The target is a bacterial DUF523 domain-containing protein.

Target sequence: MMVLISACLLGIRCRYDNKILKLEPSQKKIINNLIKHEVLIPVCPEQLGGLPTPRSPAKIIKNKVMNEQGIDVTQNFKNGAVQIVKLAKIFKIKTVYLKNSSPSCGKSGITTKNLRKLPVKIYHI

Starting antibody Fv, numbered sequentially along each chain: VH: QVQLVESGGGVVQPGRSLRLSCAASGFTFSDYPMHWVRQTPDRGLEWVAIIEQNPGRKFYADSVKGRFTISRDNYKNTLYLQMNSLRAEDTAVYFCARDYTVFKTKKDKEYWGQGTLVTVSS VL: DIQMTQSPSTLSASVGDRVTITCRASQSNPDFFAWYQQKPGKAPKLLIYKASNLYTGVPSRFSGSGSGTEFTLTISGLQPDDFVTYYCLQLLPPRTFGQGTKVEIK

Predicted starting complex, target first:
Amino acid sequence: MMVLISACLLGIRCRYDNKILKLEPSQKKIINNLIKHEVLIPVCPEQLGGLPTPRSPAKIIKNKVMNEQGIDVTQNFKNGAVQIVKLAKIFKIKTVYLKNSSPSCGKSGITTKNLRKLPVKIYHI
Amino acid sequence: QVQLVESGGGVVQPGRSLRLSCAASGFTFSDYPMHWVRQTPDRGLEWVAIIEQNPGRKFYADSVKGRFTISRDNYKNTLYLQMNSLRAEDTAVYFCARDYTVFKTKKDKEYWGQGTLVTVSS
Amino acid sequence: DIQMTQSPSTLSASVGDRVTITCRASQSNPDFFAWYQQKPGKAPKLLIYKASNLYTGVPSRFSGSGSGTEFTLTISGLQPDDFVTYYCLQLLPPRTFGQGTKVEIK
């Protein structure tokens, strides 16, 4: 089965802070099982939207996404989400694993909101 | 040690151009957005421009938009400000700065250069 | 454009005093706000970021508060090195500094 997964969960250097994510034991168990049994498509919505690594962290303010430098990055986040939805459609993705606590991948994140328009199961880990 | 050293200031006539340089050392220059900020005794501090790391989007204060261009050379660890069509009100000390970040390390502090004086007068 | 008013322009105080500097902006801002200190002949130094967070290495006598259109810097127990100039900065576009407050010894 093909599964979309946040690239940072696989140790890819794509986080805003330029660090490799340190996984909790429960995250490691889930990730290891996915590596053994699924075909993983790693994605970073923020990089797909044209943002660099490292980058200033961002947060959602009303209907905008603003970074800590005061730059409006809303369109970058939206463009990244569109690319994730496109990948999900092309590969007929049924299951997505996203890093929680993120303005793109978290439960209220821009990418999550766009994916909810599709018949996919989203796990936030 | 992080250092930022500005150069290229001087006295120029209105309508002329200058290019300022800011040599950076002691950190991975390409990882950070960079700013220019200017200061005069009567107007105080004024933000001028920011350039992102790579692909290096650029944003300007309205007072300089269309006349100034911020750029960077990540191989030379150098930030530039090309100042065209200079006016008397552009007279200021110009600082380059690496803004603070949320990287919770001692390396991710805010740093400023010493400044370089630009005087635009007849 | 954002209008920013920093007050007072000059403040006279004694060592040990508690002082407050205020910035008012014409546009609402949740916490994209910072405070800077500047000694004569030196570049500005960051004191407070995100309206209320103390920057690394800054003494705890400095504190920031506020949201919306009004932000304050408070210095509790002024020290001799604090008699310098202070600037606020709002970081939402357009990035705008306040006019400055010179703190002078009485």

Every structure and effect described here was computed, with outcomes judged from how favorable the predicted interface looked, and none was measured.

## Candidate 1: VH position 102

VH V102L left predicted binding about the same as in the starting design. Val102, in CDR-H3, rested against Pro57 in a target loop, whereas leucine met Pro54 and Arg55 of the same loop. The longer side chain apparently traded one contact patch for a comparable one, and the starting design remained the current lead.

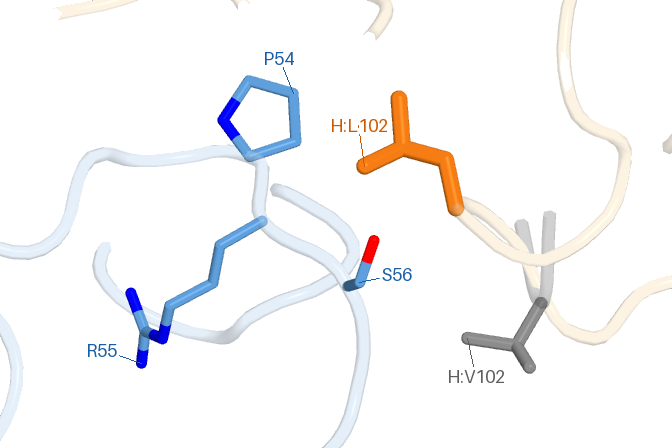
VH V102L near target Pro54, Arg55 and Ser56, with the old binder laid onto the new pose, the old side chain in gray, the new one in orange and target residues in blue. Throughout, dashed lines are the polar contacts of just the one model drawn; the text follows the consensus of the predictions, so the two can differ.

## Candidate 2: VL position 32

VL F32T brought a predicted loss. The Phe32 ring in CDR-L1 had covered a broad target patch made of Lys59, Ile61, Met66, Asn67, Glu68 and Gly70. Threonine is probably too small and polar to span that surface, although the new complex could not be modelled reliably enough to show its contacts. Phe32 stayed.

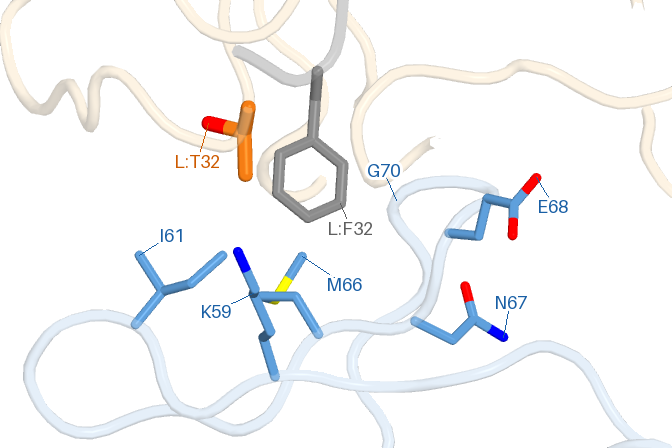
VL F32T with target Lys59, Ile61, Met66, Asn67, Glu68 and Gly70.

## Candidate 3: VL position 95

VL R95T was predicted to diminish binding. From CDR-L3, Arg95 had hydrogen-bonded to both the backbone and the side chain of target Gln69. A short threonine would be unlikely to reach that far, but its pose was too uncertain to confirm this. The edit was dropped.

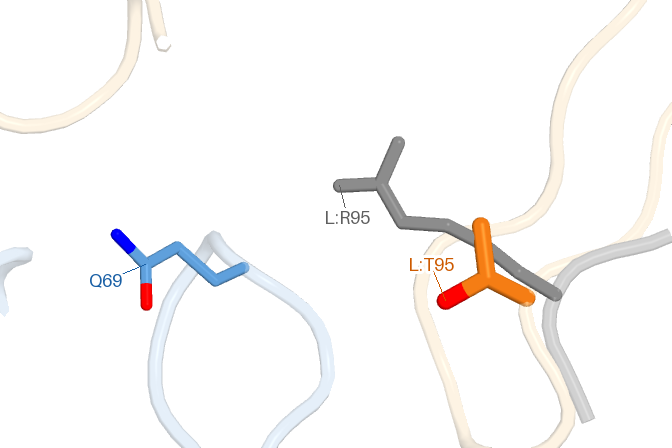
VL R95T beside target Gln69.

## Candidate 4: VH position 35

The result of VH H35F was a predicted loss. His35, in CDR-H1, only grazed target Gln69, and no dependable pose emerged with phenylalanine. A larger ring unable to hydrogen-bond may be a poor neighbor for the glutamine amide, or may disturb the antibody's own packing. Histidine was retained.

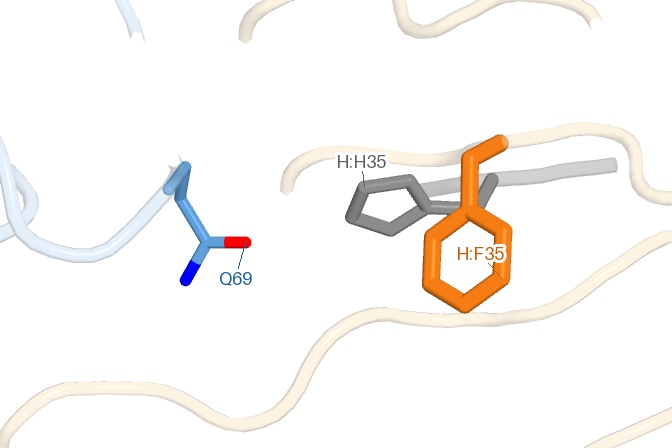
VH H35F beside target Gln69.

## Candidate 5: VL position 32

With VL F32H, predicted binding diminished. Histidine kept an aromatic ring where Phe32 had lain across target Ile61, Met66 and their neighbors, but a smaller and more polar one. The pose was uncertain, so a need for a greasier face remained an inference. The current lead was unchanged.

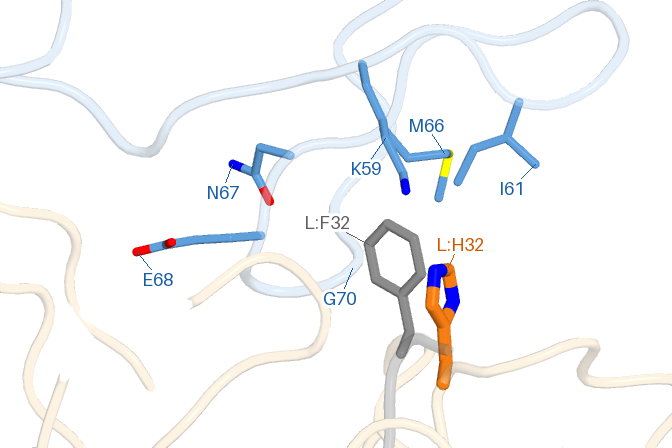
VL F32H with target Lys59, Ile61, Met66, Asn67, Glu68 and Gly70.

## Candidate 6: VL position 32

VL F32L produced a predicted loss, and the complex could not be placed with confidence. Leucine is hydrophobic but lacks the flat face of Phe32. Together with threonine and histidine, it suggested that the target patch around Ile61 and Met66 needed size, flatness and nonpolar character at once. Phe32 was kept.

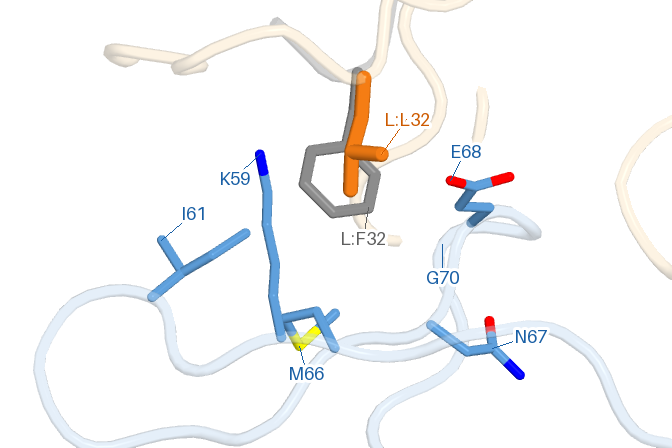
VL F32L with target Lys59, Ile61, Met66, Asn67, Glu68 and Gly70.

## Candidate 7: VL position 93

VL P93V gave a large predicted gain. Pro93, in CDR-L3, had leaned on target Met66 and Gly70. Valine sat against Gly70 and Ile71 and formed a main-chain hydrogen bond with Gly70. Proline has no backbone NH and restricts loop shape, so replacing it plausibly let the two backbones pair while keeping a nonpolar side chain beside Ile71.

Elsewhere, VH Gln53 gave up its hydrogen bond to the target Pro54 backbone, and VL Lys50 stopped resting against target Glu68. This candidate became the current lead.

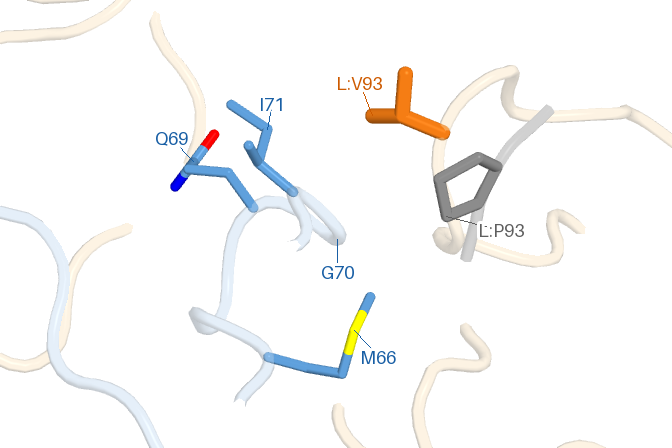
VL P93V with target Met66, Gln69, Gly70 and Ile71.

## Candidate 8: VH position 102

Applied to the new lead, VH V102L made no appreciable difference to predicted binding. Val102 now lay against target Glu68 and hydrogen-bonded to it through the main chain. Leucine kept such a bond and also reached Gly70.

VH Glu52 gained a hydrogen bond to target Asn67, while VL Phe32 lost touch with Gly70 and VL Arg95 lost its bond to the Gln69 side chain. These shifts may have cancelled out, and valine stayed.

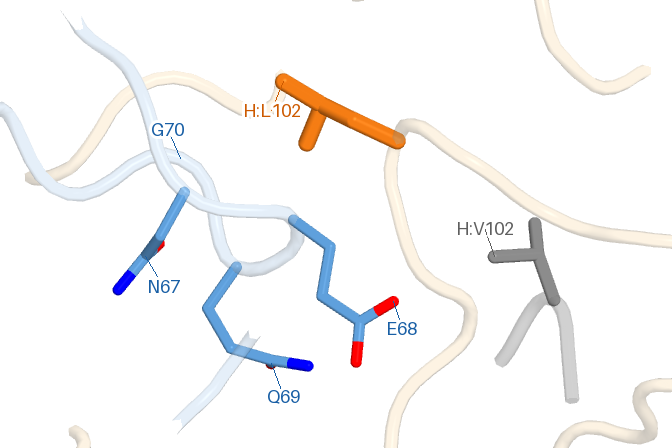
VH V102L with target Asn67, Glu68, Gln69 and Gly70, the old binder laid onto the new pose.

## Candidate 9: VH position 99

VH D99E was neutral for predicted binding. Either acid at this CDR-H3 position made only glancing contact with target Gln69, so the extra length seemed to offer little. A hydrogen bond from VH Glu52 to target Asn67 appeared without evident benefit, and the edit was not adopted.

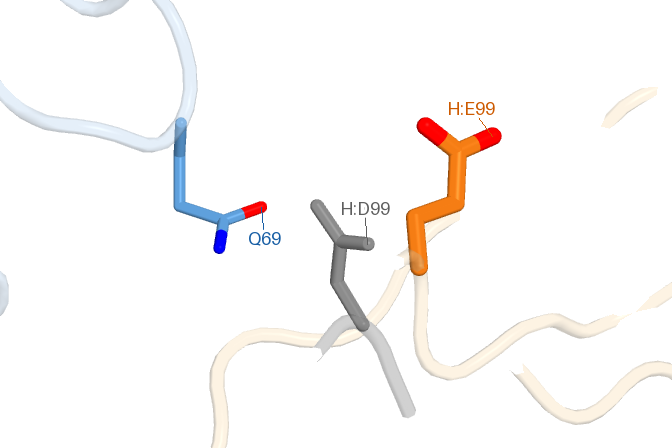
VH D99E beside target Gln69.

## Candidate 10: VL position 91

VL L91K was predicted to boost binding. Leu91, in CDR-L3, had skimmed target Glu68, Gln69 and Gly70, and lysine only brushed the last two. A positive charge near Glu68 could be favorable, but no salt bridge was seen, and the direct contacts did not explain the gain.

VH Glu52 bonded to target Asn67, VH Arg57 exchanged its hydrogen bond with target Asn76 for contact with Pro52, and VL Arg95 released the Gln69 side chain. Lys91 joined Val93 in the current lead.

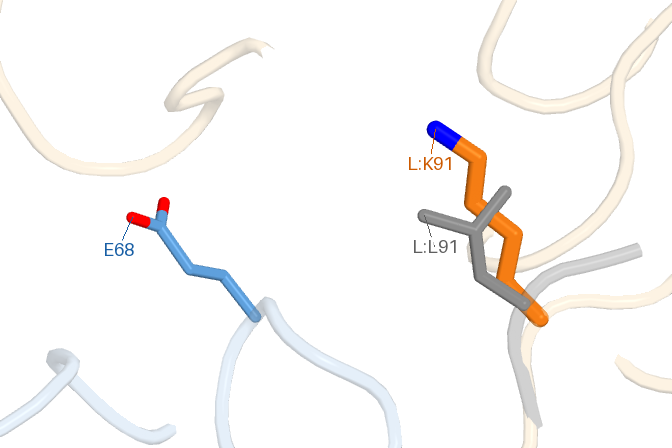
VL L91K near target Glu68.

## Candidate 11: VL position 29

Predicted binding held steady with VL N29D. Asparagine and aspartate, which are similar in shape, both sat at the fringe of target Ile61. Nearby in CDR-L1, VL Asp31 formed a salt bridge with target Lys59, but this brought no clear advantage. Asn29 was retained.

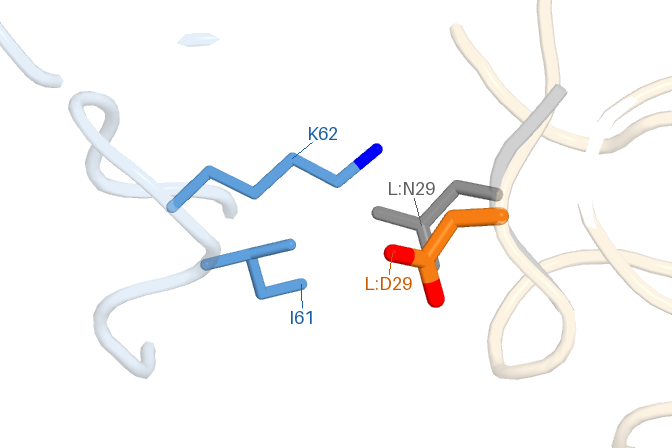
VL N29D with target Ile61 and Lys62.

## Candidate 12: VH position 104

VH K104M caused a large predicted loss. Lys104, in CDR-H3, had lain against target Pro57, while methionine found no persistent partner. The hydrogen bond from VH His35 to target Gln69 also disappeared, as did the contact of VL Phe32 with Gly70. Since methionine offers similar reach without a charge, the lysine's amine may have helped position the loop. Lys104 stayed.

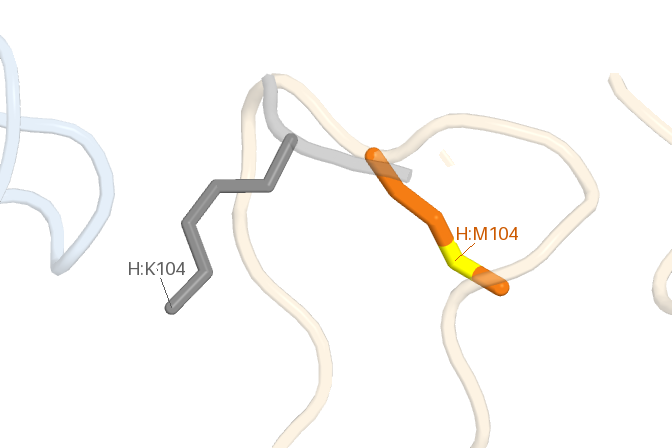
VH K104M, with the old binder laid onto the new pose and no target residue close enough to be drawn.

## Candidate 13: VH position 99

In the lead carrying VL Lys91, VH D99E left predicted binding essentially unchanged. Glutamate, like aspartate, stayed at the margin of target Gln69, and nothing else shifted notably. The position appeared to accept either length of acid, and Asp99 remained.

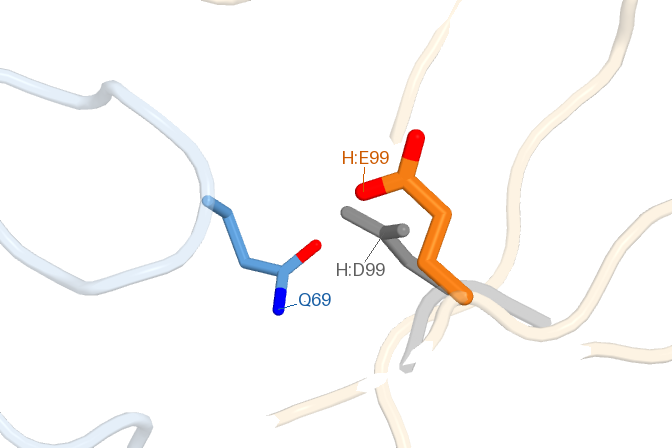
VH D99E next to target Gln69.

## Candidate 14: VL position 31

A predicted gain followed VL D31E. Asp31 had scarcely reached target Ile61, whereas glutamate settled against it, and VL Ser28 gained a backbone hydrogen bond with target Lys62. The extra methylene probably supplied nonpolar surface for the isoleucine while preserving the charge. No salt bridge to target Lys59 was seen, so better packing was the likelier explanation. Glu31 was carried into the current lead.

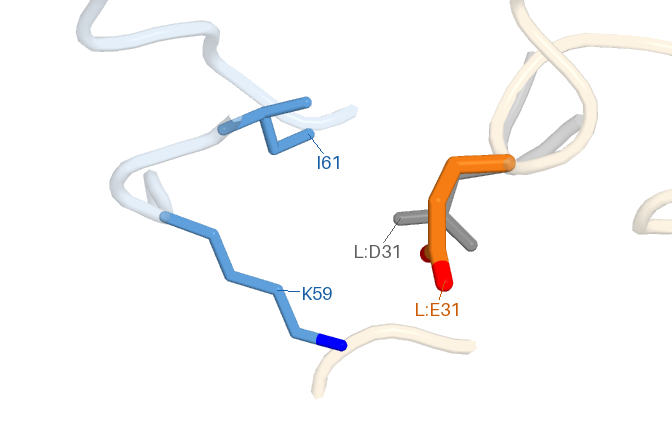
VL D31E with target Lys59 and Ile61.

## Candidate 15: VH position 33

VH P33L was predicted to diminish binding sharply. Both proline and leucine at this CDR-H1 position touched target Gln69, but the surroundings changed. VH His35 lost its hydrogen bond to Gln69, and VH Glu52 lost both its bond to target Asn67 and its contact with Ile71.

VH Arg57 regained its bond to target Asn76, evidently without compensating. The bulkier leucine may have pushed this target loop out of its seat, and Pro33 was kept.

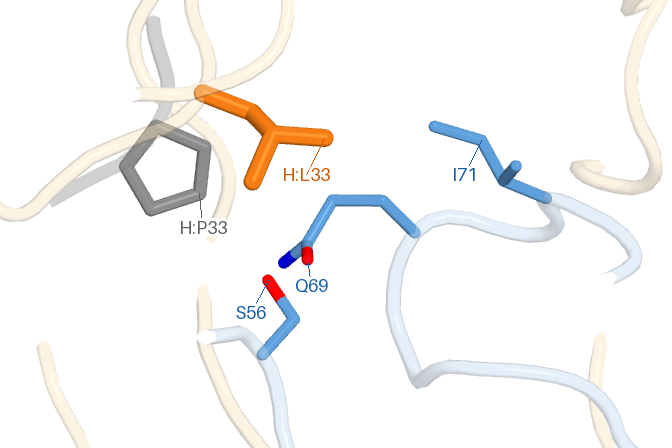
VH P33L with target Ser56, Gln69 and Ile71.

## Candidate 16: VH position 103

VH F103P led to a large predicted loss. Phe103, in CDR-H3, had spread over target Pro57, Ala58, Lys59, Asn67 and Glu68, with a backbone hydrogen bond to Glu68. Proline held no lasting contact. It removed the aromatic ring and the backbone NH together, so either could have mattered.

VH Lys104 also came away from target Tyr16 and Pro57, and VL Ser28 from Lys62. A new salt bridge between VL Glu31 and target Lys59 did not make up the difference, and the edit was dropped.

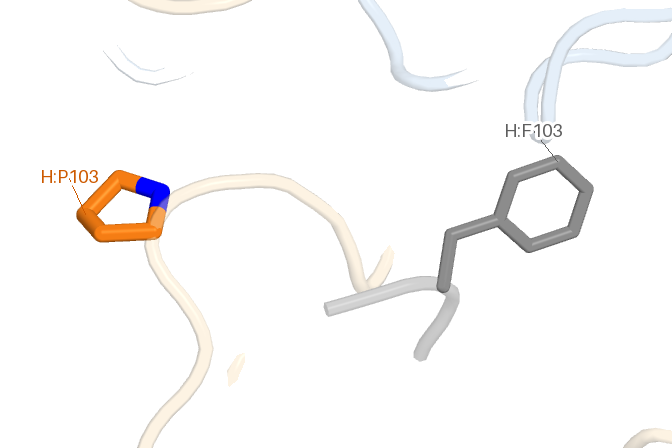
VH F103P, with the old binder laid onto the new pose and no target residue near enough to be drawn.

## Candidate 17: VL position 91

VL K91L, which restored the original residue, resulted in a large predicted loss. Lysine had lightly touched target Glu68, Gln69 and Gly70. Leucine skimmed only the last two, and the bond between VL Ser28 and target Lys62 vanished. Such modest changes hardly explained the size of the effect, but both directions of the swap favored lysine, consistent with a useful positive charge near Glu68. Lys91 stayed.

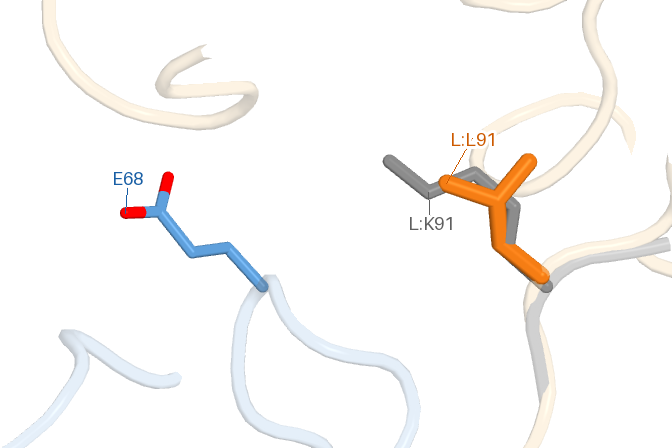
VL K91L near target Glu68.

## Final design and target preferences

The best design was candidate 14, carrying VL D31E/L91K/P93V with VH unchanged. It showed a large predicted gain over the start and a confidently modelled interface.

Final sequence: VH: QVQLVESGGGVVQPGRSLRLSCAASGFTFSDYPMHWVRQTPDRGLEWVAIIEQNPGRKFYADSVKGRFTISRDNYKNTLYLQMNSLRAEDTAVYFCARDYTVFKTKKDKEYWGQGTLVTVSS VL: DIQMTQSPSTLSASVGDRVTITCRASQSNPEFFAWYQQKPGKAPKLLIYKASNLYTGVPSRFSGSGSGTEFTLTISGLQPDDFVTYYCLQKLVPRTFGQGTKVEIK

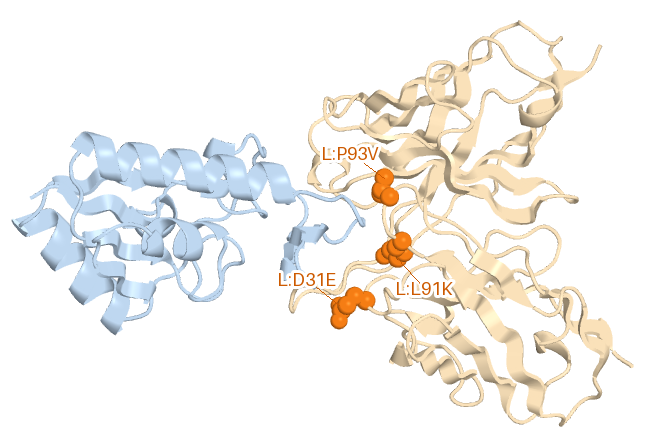
The whole final complex, with the target in pale blue, the binder in pale orange and side chains that differ from the start as orange spheres.

The predictions favored a binder built around the target's Glu68 to Ile71 loop. Gln69 was held by compact VH Pro33, VH Ile50 and hydrogen bonds from VH His35 and VL Arg95. Target Gly70 and Ile71 suited VL Val93, with its available backbone NH and small nonpolar side chain. Near Glu68, lysine was preferred to leucine at VL position 91.

On either side, the models favored broad aromatic rings: VL Phe32 over target Ile61 and Met66, and VH Phe103 over Pro57 to Lys59. They also favored the longer acid, VL Glu31, against target Ile61, and VH Lys104 beside Tyr16 and Pro57.

The changes they disfavored were replacing either phenylalanine, adding bulk at VH positions 33 or 35, shortening VL Arg95, removing the charge of VH Lys104 or VL Lys91, and placing proline where the backbone bonded to the target. Conservative edits at VH positions 99 and 102 and VL position 29 were tolerated, but offered no predicted gain.